A protein surface that combines oily helical side chains with acidic loops poses a chemical problem: a binder must cover the nonpolar area without cutting charged groups off from water or a polar partner. Here that surface belongs to a bacterial peptidase M13 C-terminal domain-containing protein, paired with a 64-residue minibinder. All structures and binding outcomes are computed, and none has been measured.

Target sequence: MQPQMVNAYYLPTTNEICFPAAILQPPFFNIDADDAINYGAIGVVIGHEMTHGFDDQGRLFDSDGNMTNWWTAEDEAKFKAKTAILVNQYSEVEILPGLHADGQLTLGENIADHGGVSIAYTALHNALGDKQPADIDGFNVDQRFFLGFAHLWAQNATDEEKARLTKLDVHSLAENRVNVTVRNFPFFFKAFDIQEGDPMWRPESERVIIW

Starting binder: MDEEEFERLERELDEALEEYADDEEELTEAPSEILIKSAKYGFFPAYNQYERYLEARRELRRRR

Co-folded model of the target and the binder:
């Protein structure tokens, strides 16, 4: 409920994206922040909404919003194989003793987060071209992109609230939206010099690039 | 999974904040470097450590 009060959204039946004016403020957009921070925040939100046209539910609608299966059998099989990897990644996370995240419940939003990060990162570097921005506050451009993404979802929740959200919310917990999602991207590992053996490392065979 | 190393880095951030409050010229490791190192163990927790440090530092500066 609460994410929809301030968040952008996609209407699959009309194939439209809506951005309420309230999203043009922190943590989504900060006029005082550099481009990398804002691409990591509102840029990812924009990419997230664009991706909803192709998530596990949106893929069942064509460009006019009609419920048809316009995918080839081969493309559908590839998509399902990739999304099964995401389901597993999120479902492995233990929120509290005996309670795991539900990767199937959150799949549509996790696909959109994954696409959002990929789209926004690409867009940032297209906008930069050959520029080499200076470090700011001791962080390079790619590090600042991910700081913006983490800031976007920064919030505190009690154990009781986490348990409630895990069972009911189609969005992953904030910590998982950041930590699980980023472990699919080589550019995340590069940004923080994460290597095989580091806890945040994920072997290539366990990563997925959907788009 | 190396909680011991993550806890060590968390102590370093707390020490950096303490040094800033007591003797601003003698930071042993920049808070950004601590975040970057900590990210290897957990990116979102490292971000939260860093933000708590920044908020504490802003509060100290308001009191000056």

Each round compares a variant with the reference, the best design so far, which is initially the starting binder. Residues belong to the binder unless marked as the target's.

## Round 1: Along helix 3

Is the variant with Pro45→Gln, Asn48→Leu, Arg57→Leu and Leu60→Ala a stronger binder than the reference, or a weaker one?

Prediction: A much weaker one. In the reference, Pro45 grazes target Asn179 and the other three have no steady contact. The variant cannot be placed reliably on the target, and those sparse contacts do not explain why.

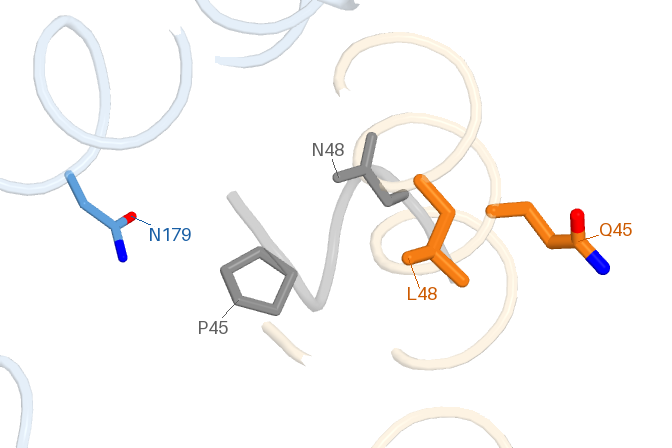
Pro45→Gln and Asn48→Leu are overlaid on the reference pose near target Asn179, with old side chains gray, new ones orange and target residues blue. In every panel, a dashed line is a polar contact in that particular model; the text follows the consensus of the predictions, so the two can differ.

## Round 2: Position 28

Thr28→Ile would impair recognition of the target. True?

Prediction: Not true; recognition is expected to improve. Thr28, in helix 2, has no lasting contact, whereas isoleucine rests against target Asp137, whose backbone also gains a hydrogen bond from Ser32. The larger nonpolar side chain may help seat the helix against this loop. Ile28 is carried forward.

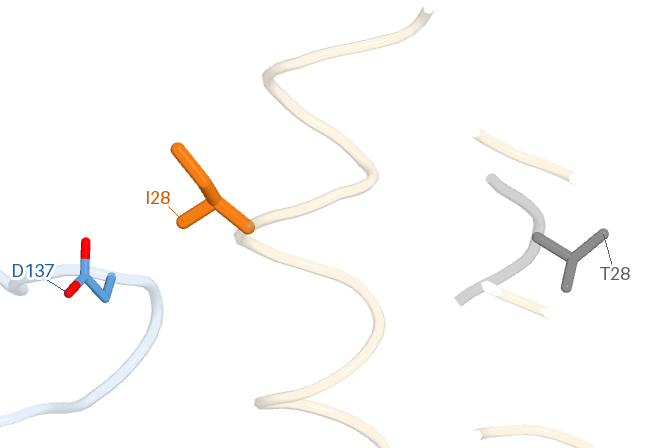
Thr28→Ile is shown beside target Asp137, with the old binder overlaid on the new pose.

## Round 3: Across three helices

Is the variant with Asp2→Gln, Ile28→Tyr, Phe44→Glu and Tyr47→Trp predicted to bind more strongly?

Prediction: No, it appears to bind far more weakly. Phe44 lies against target Trp153, Ala154, Glu175 and Val178. Glutamate keeps only target Glu175 of these, bringing like charges together. Trp47 loses tyrosine's hydrogen bond to target His151, Tyr28 only brushes target Asp137, and Gln2 meets target Pro199. Charge at position 44 is a plausible cause, though it is not tested alone.

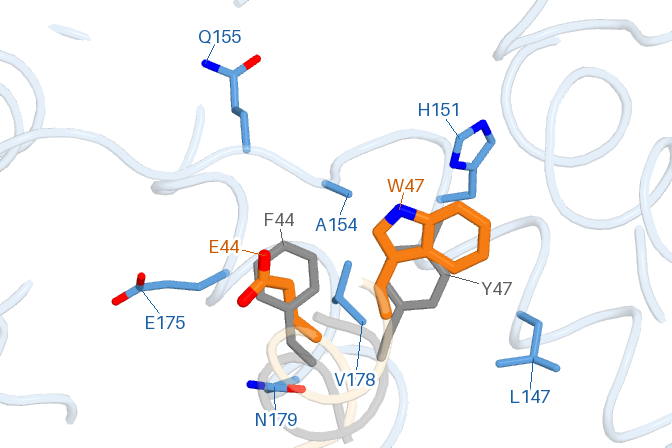
Phe44→Glu and Tyr47→Trp are shown with target His151, Ala154, Glu175 and Val178.

## Round 4: Helices 2 and 3

Suppose Ser32→Met, Ile36→Asn, Lys40→Arg and Tyr47→Leu were present. Would this become a poorer binder?

Prediction: No, about as good as before, and the reference stays. Met32 loses the hydrogen bond to target Asp137, and Asn36 gives up packing against target Phe139 and Phe192. Arg40, still positive, preserves the salt bridge to target Asp193. Leu47 cannot hydrogen-bond to target His151, but Glu51 now does, which may offset some of the losses.

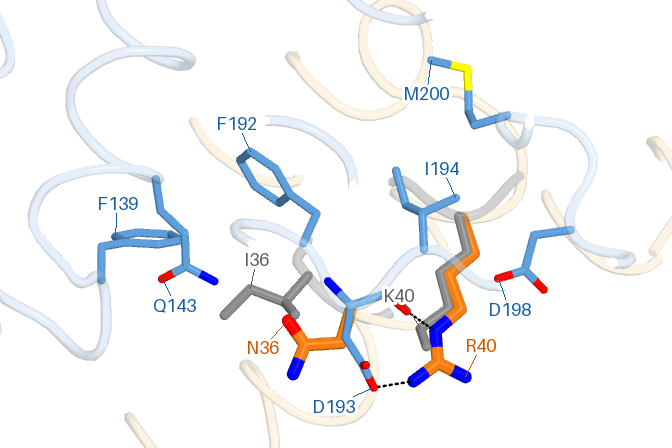
Lys40→Arg and Ile36→Asn are shown with target Phe139, Gln143, Phe192 and Asp193.

## Round 5: Position 57

Is Arg57→Leu tolerated without loss of affinity?

Prediction: No, modelled affinity falls. Neither side chain at this helix 3 position touches the target steadily, and Tyr47 even gains contact with target Leu147. The contacts leave the decline unexplained.

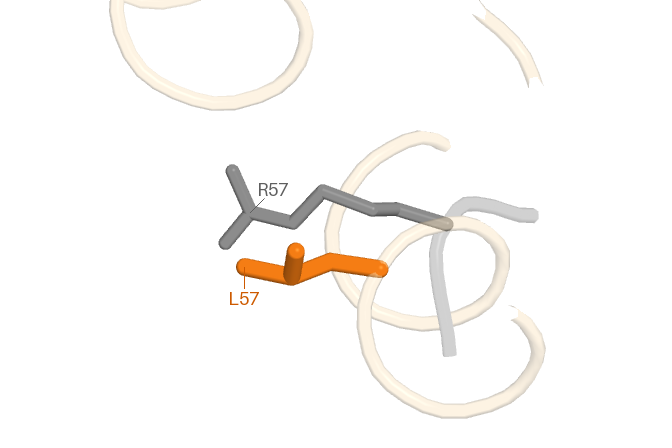
Arg57→Leu is shown with no target residue near enough to draw.

## Round 6: Around the turn

Do Lys40→Arg, Tyr41→Phe, Phe43→Pro and Phe44→Trp make a stronger binder or a weaker one?

Prediction: A far weaker one. Phe43, early in helix 3, nestles among target Phe146, Leu147, Ala150, Val178, Phe188 and Phe192. Proline reaches only target Val178, Val182 and Phe188. It also lacks an amide hydrogen, and the backbone hydrogen bond to target Asn179 disappears. Arg40, Phe41 and Trp44 largely keep their predecessors' partners, so proline is the likeliest cause, although unproven.

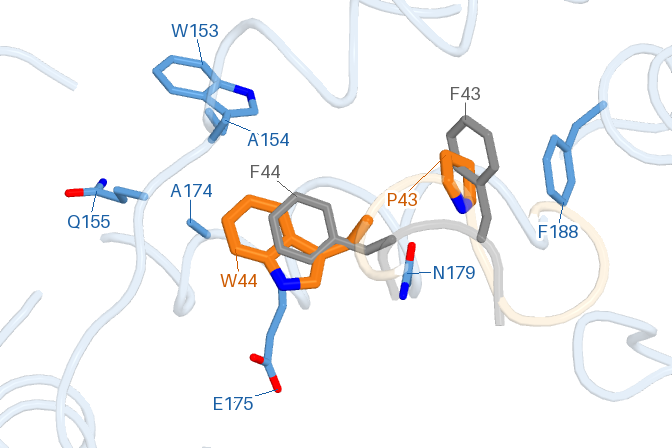
Phe44→Trp and Phe43→Pro are shown with target Trp153, Glu175, Asn179 and Phe188.

## Round 7: Positions 35 and 57

Leu35→Ile together with Arg57→Leu would impair recognition. True?

Prediction: Not true; computed recognition improves, and both substitutions enter the reference. Ile35, in helix 2, keeps contact with target Phe139 but leaves target Leu147, which Tyr50 now covers. Leu57 settles against target Asp137, whose backbone hydrogen-bonds to Tyr53 instead of Ser32. Since Leu57 alone is unfavorable, the branching of Ile35 may adjust the packing so that helix 3 reaches this loop.

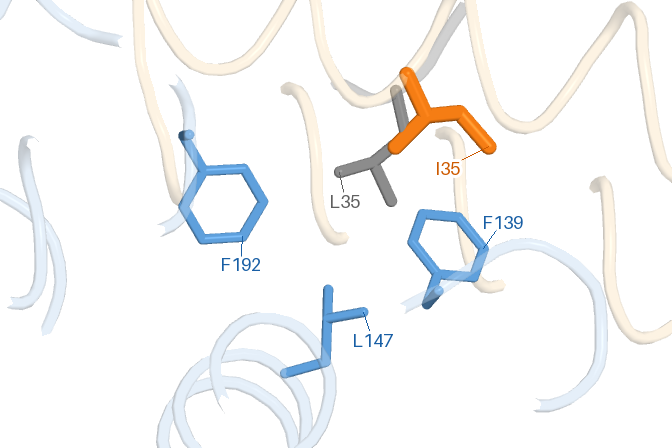
Leu35→Ile is shown with target Phe139, Leu147 and Phe192.

## Round 8: Positions 40 and 53

Is the variant with Lys40→Tyr and Tyr53→Asn predicted to bind more strongly?

Prediction: No, it appears much weaker, with no dependable bound arrangement. Tyrosine cannot replace the salt bridge from Lys40 to target Asp193. Asparagine is probably too short to stand in for Tyr53, which touches target Phe139 and hydrogen-bonds to target Asp137. Either loss could matter.

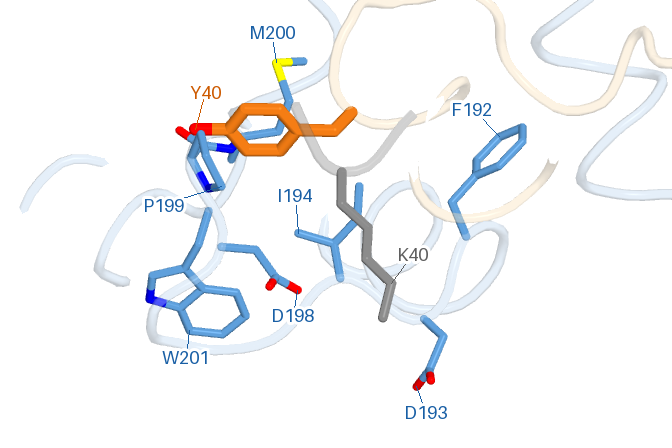
Lys40→Tyr is overlaid on the reference pose near target Asp193, Asp198 and Met200.

## Round 9: Three tyrosines and an isoleucine

Suppose Ile35→Leu, Tyr47→Arg, Tyr50→Arg and Tyr53→Asn were present. Would binding be poorer?

Prediction: Yes, far poorer, and the variant's placement is uncertain. In the reference, these helix 3 tyrosines together cover target Phe139, Leu147, Ala150, His151 and Ala154. Charged or small polar replacements probably suit that largely nonpolar strip badly. Restoring Leu35 may also undo the gain of round 7.

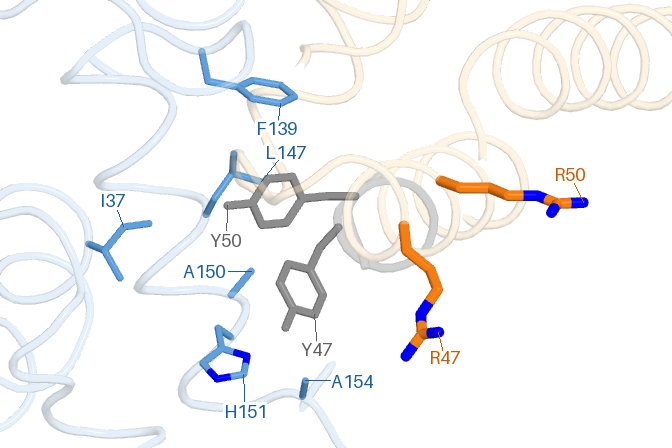
Tyr47→Arg and Tyr50→Arg are overlaid on the reference pose near target Phe139, Leu147 and His151.

## Round 10: Position 7

Is Glu7→Arg tolerated without loss of affinity?

Prediction: Yes, with predicted affinity about unchanged. Neither residue at this helix 1 position makes steady contact with the target, which probably explains why reversing the charge matters little. The reference keeps Glu7.

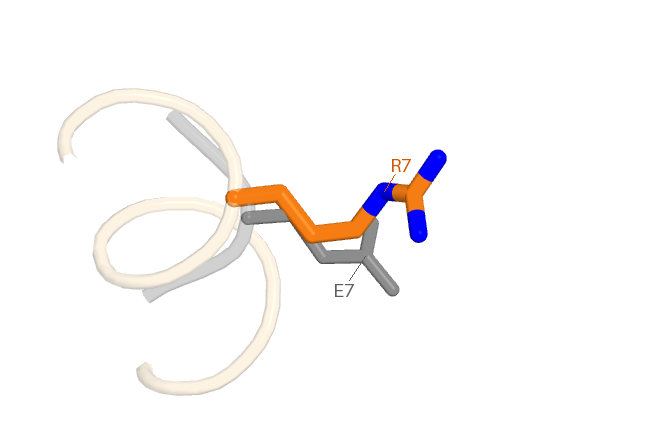
Glu7→Arg is shown with no target residue within drawing range.

## Round 11: Along helix 2

Which better describes the variant with Ser32→His and Lys40→Tyr: stronger than the reference, or weaker?

Prediction: Much weaker. His32 stays against target Phe139 and hydrogen-bonds to the backbone of target Gly138. Tyr40 retains the backbone link to target Met200 but loses both the salt bridge and the hydrogen bond to target Asp193. As in round 8, this suggests that the acidic loop prefers a positive partner, though neither round isolates the substitution.

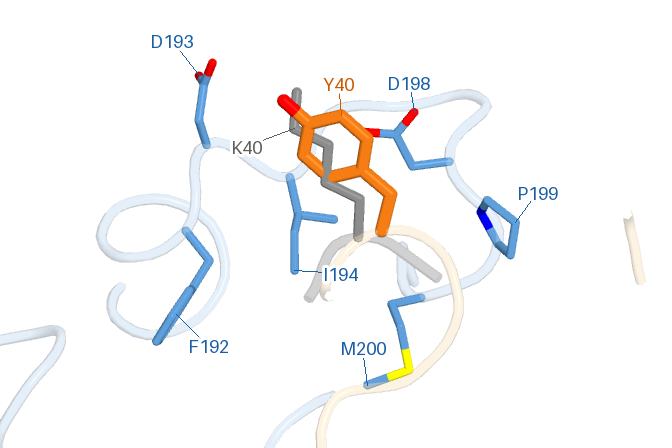
Lys40→Tyr is shown with target Asp193, Ile194, Asp198 and Met200.

## Round 12: Helix 1 and early helix 3

Combining Glu7→Arg, Phe43→Leu, Pro45→Glu and Asn48→Phe would impair recognition. True?

Prediction: Not true; modelled recognition improves, and all four are carried forward. Leu43 retains most of phenylalanine's hydrophobic partners and the backbone hydrogen bond to target Asn179. Glu45 hydrogen-bonds to that same asparagine, which proline only skims. Phe48 reaches target Ala154, whereas Asn48 has no steady partner. Meanwhile, the Lys40 salt bridge moves from target Asp193 to target Asp198. Arg7 is neutral alone, so the gain probably arises among the helix 3 substitutions, whose shares cannot be separated.

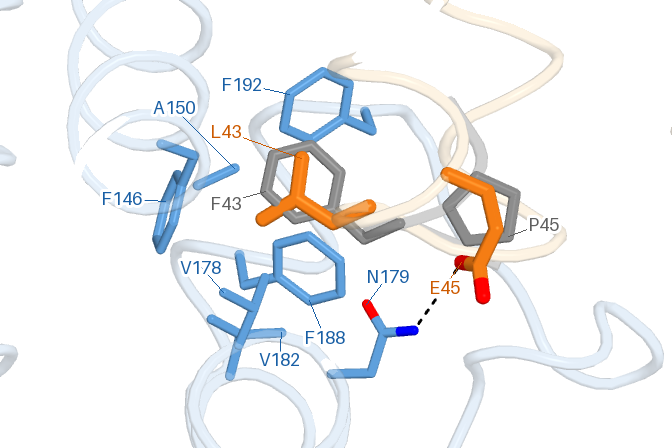
Phe43→Leu and Pro45→Glu are shown with target Phe146, Val178, Asn179 and Phe188.

## Round 13: From helix 2 through helix 3

Are Ala39→Phe, Gly42→Phe, Phe44→His and Arg61→Asn predicted to strengthen binding?

Prediction: No, binding appears far weaker, and no convincing complex emerges. Ala39 sits against target Phe192, and Gly42 forms the turn near target Asn179 and Met200, so large rings may crowd both places. His44 offers target Val178 a more polar ring, and Asn61 cannot keep arginine's salt bridge to target Asp137. Any of these could contribute.

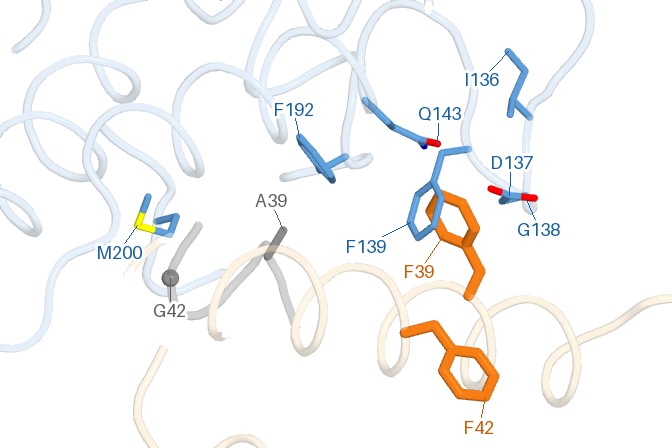
Ala39→Phe and Gly42→Phe are overlaid on the reference pose near target Phe139, Phe192 and Met200.

## Round 14: Position 47

Suppose Tyr47→Ala were present. Would this become a poorer binder?

Prediction: No, it is expected to be about as good. Alanine keeps contact with target Ala150 but loses target Ala154 and His151, including the hydrogen bond. New contacts may compensate: Ile35 with target Leu147, Leu43 with target Ala150, and Phe48 with target Asn156. A well-connected side chain can thus be dispensable. The reference retains Tyr47.

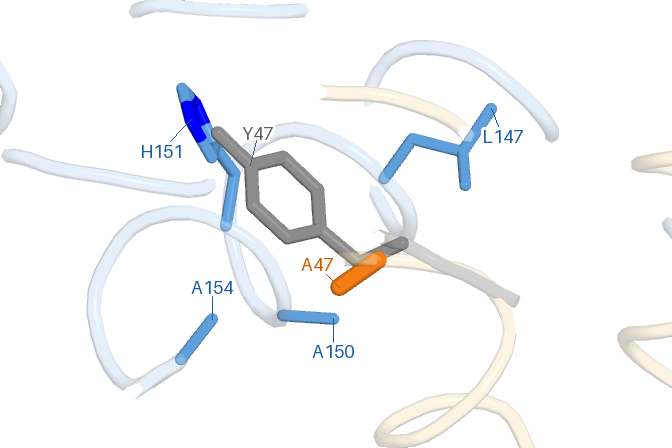
Tyr47→Ala is shown with target Leu147, Ala150, His151 and Ala154.

## Round 15: Size and polarity

Are Ser32→Trp, Gly42→Leu, Leu43→Thr and Glu45→Lys tolerated without loss of affinity?

Prediction: No, computed affinity drops sharply, and the bound position is unresolved. Threonine is smaller and more polar than Leu43, so it probably fills the target's hydrophobic pocket poorly. Tryptophan may crowd target Gly138 and Phe139, Leu42 may strain the turn, and Lys45 may lose glutamate's hydrogen bond to target Asn179. Their individual effects are unknown.

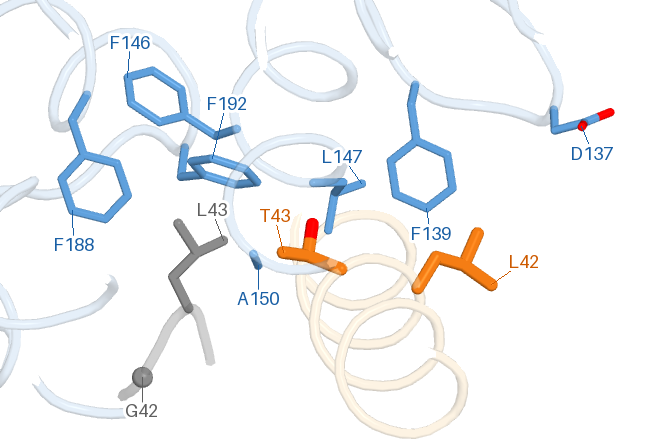
Leu43→Thr and Gly42→Leu are overlaid on the reference pose near target Phe146, Phe188 and Phe192.

## What the predictions favor

The best design overall comes from round 12 and is predicted to bind far better than the start, with a confidently modelled interface. It carries Glu7→Arg, Thr28→Ile, Leu35→Ile, Phe43→Leu, Pro45→Glu, Asn48→Phe and Arg57→Leu.

Final binder: MDEEEFRRLERELDEALEEYADDEEELIEAPSEIIIKSAKYGLFEAYFQYERYLEALRELRRRR

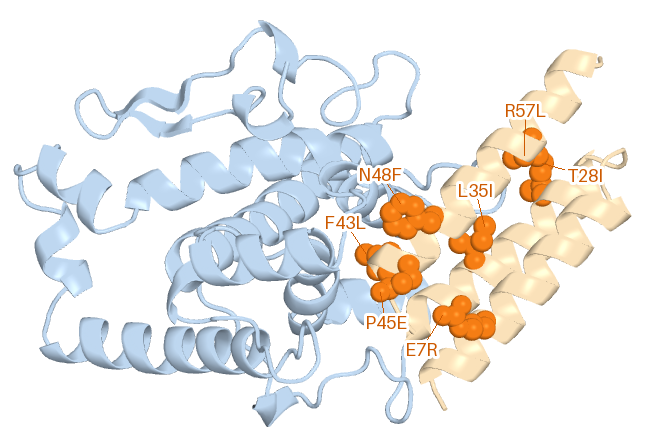
The final complex shows the target in pale blue and the binder in pale orange, with side chains that differ from the start as orange spheres.

The predictions favor a hydrophobic center: leucine or phenylalanine at position 43 among target Phe146, Phe188 and Phe192, and Phe44 against target Val178. Both backbones hydrogen-bond to target Asn179, as does Glu45, which is favored as part of a group with Leu43 and Phe48.

At one edge, they favor lysine or arginine at position 40, facing target Asp193 and Asp198. At the other, they favor Ile28 against target Asp137, and Leu57 when paired with Ile35, while the rings of Tyr50 and Tyr53 cover target Phe139. Positions 7 and 47 appear flexible in what they accept.

The predictions argue against proline or threonine at 43, charged or polar replacements at 44, 50 and 53, an uncharged residue at 40, and bulk at 39 or 42. These cautions all come from combined substitutions, so each remains an inference.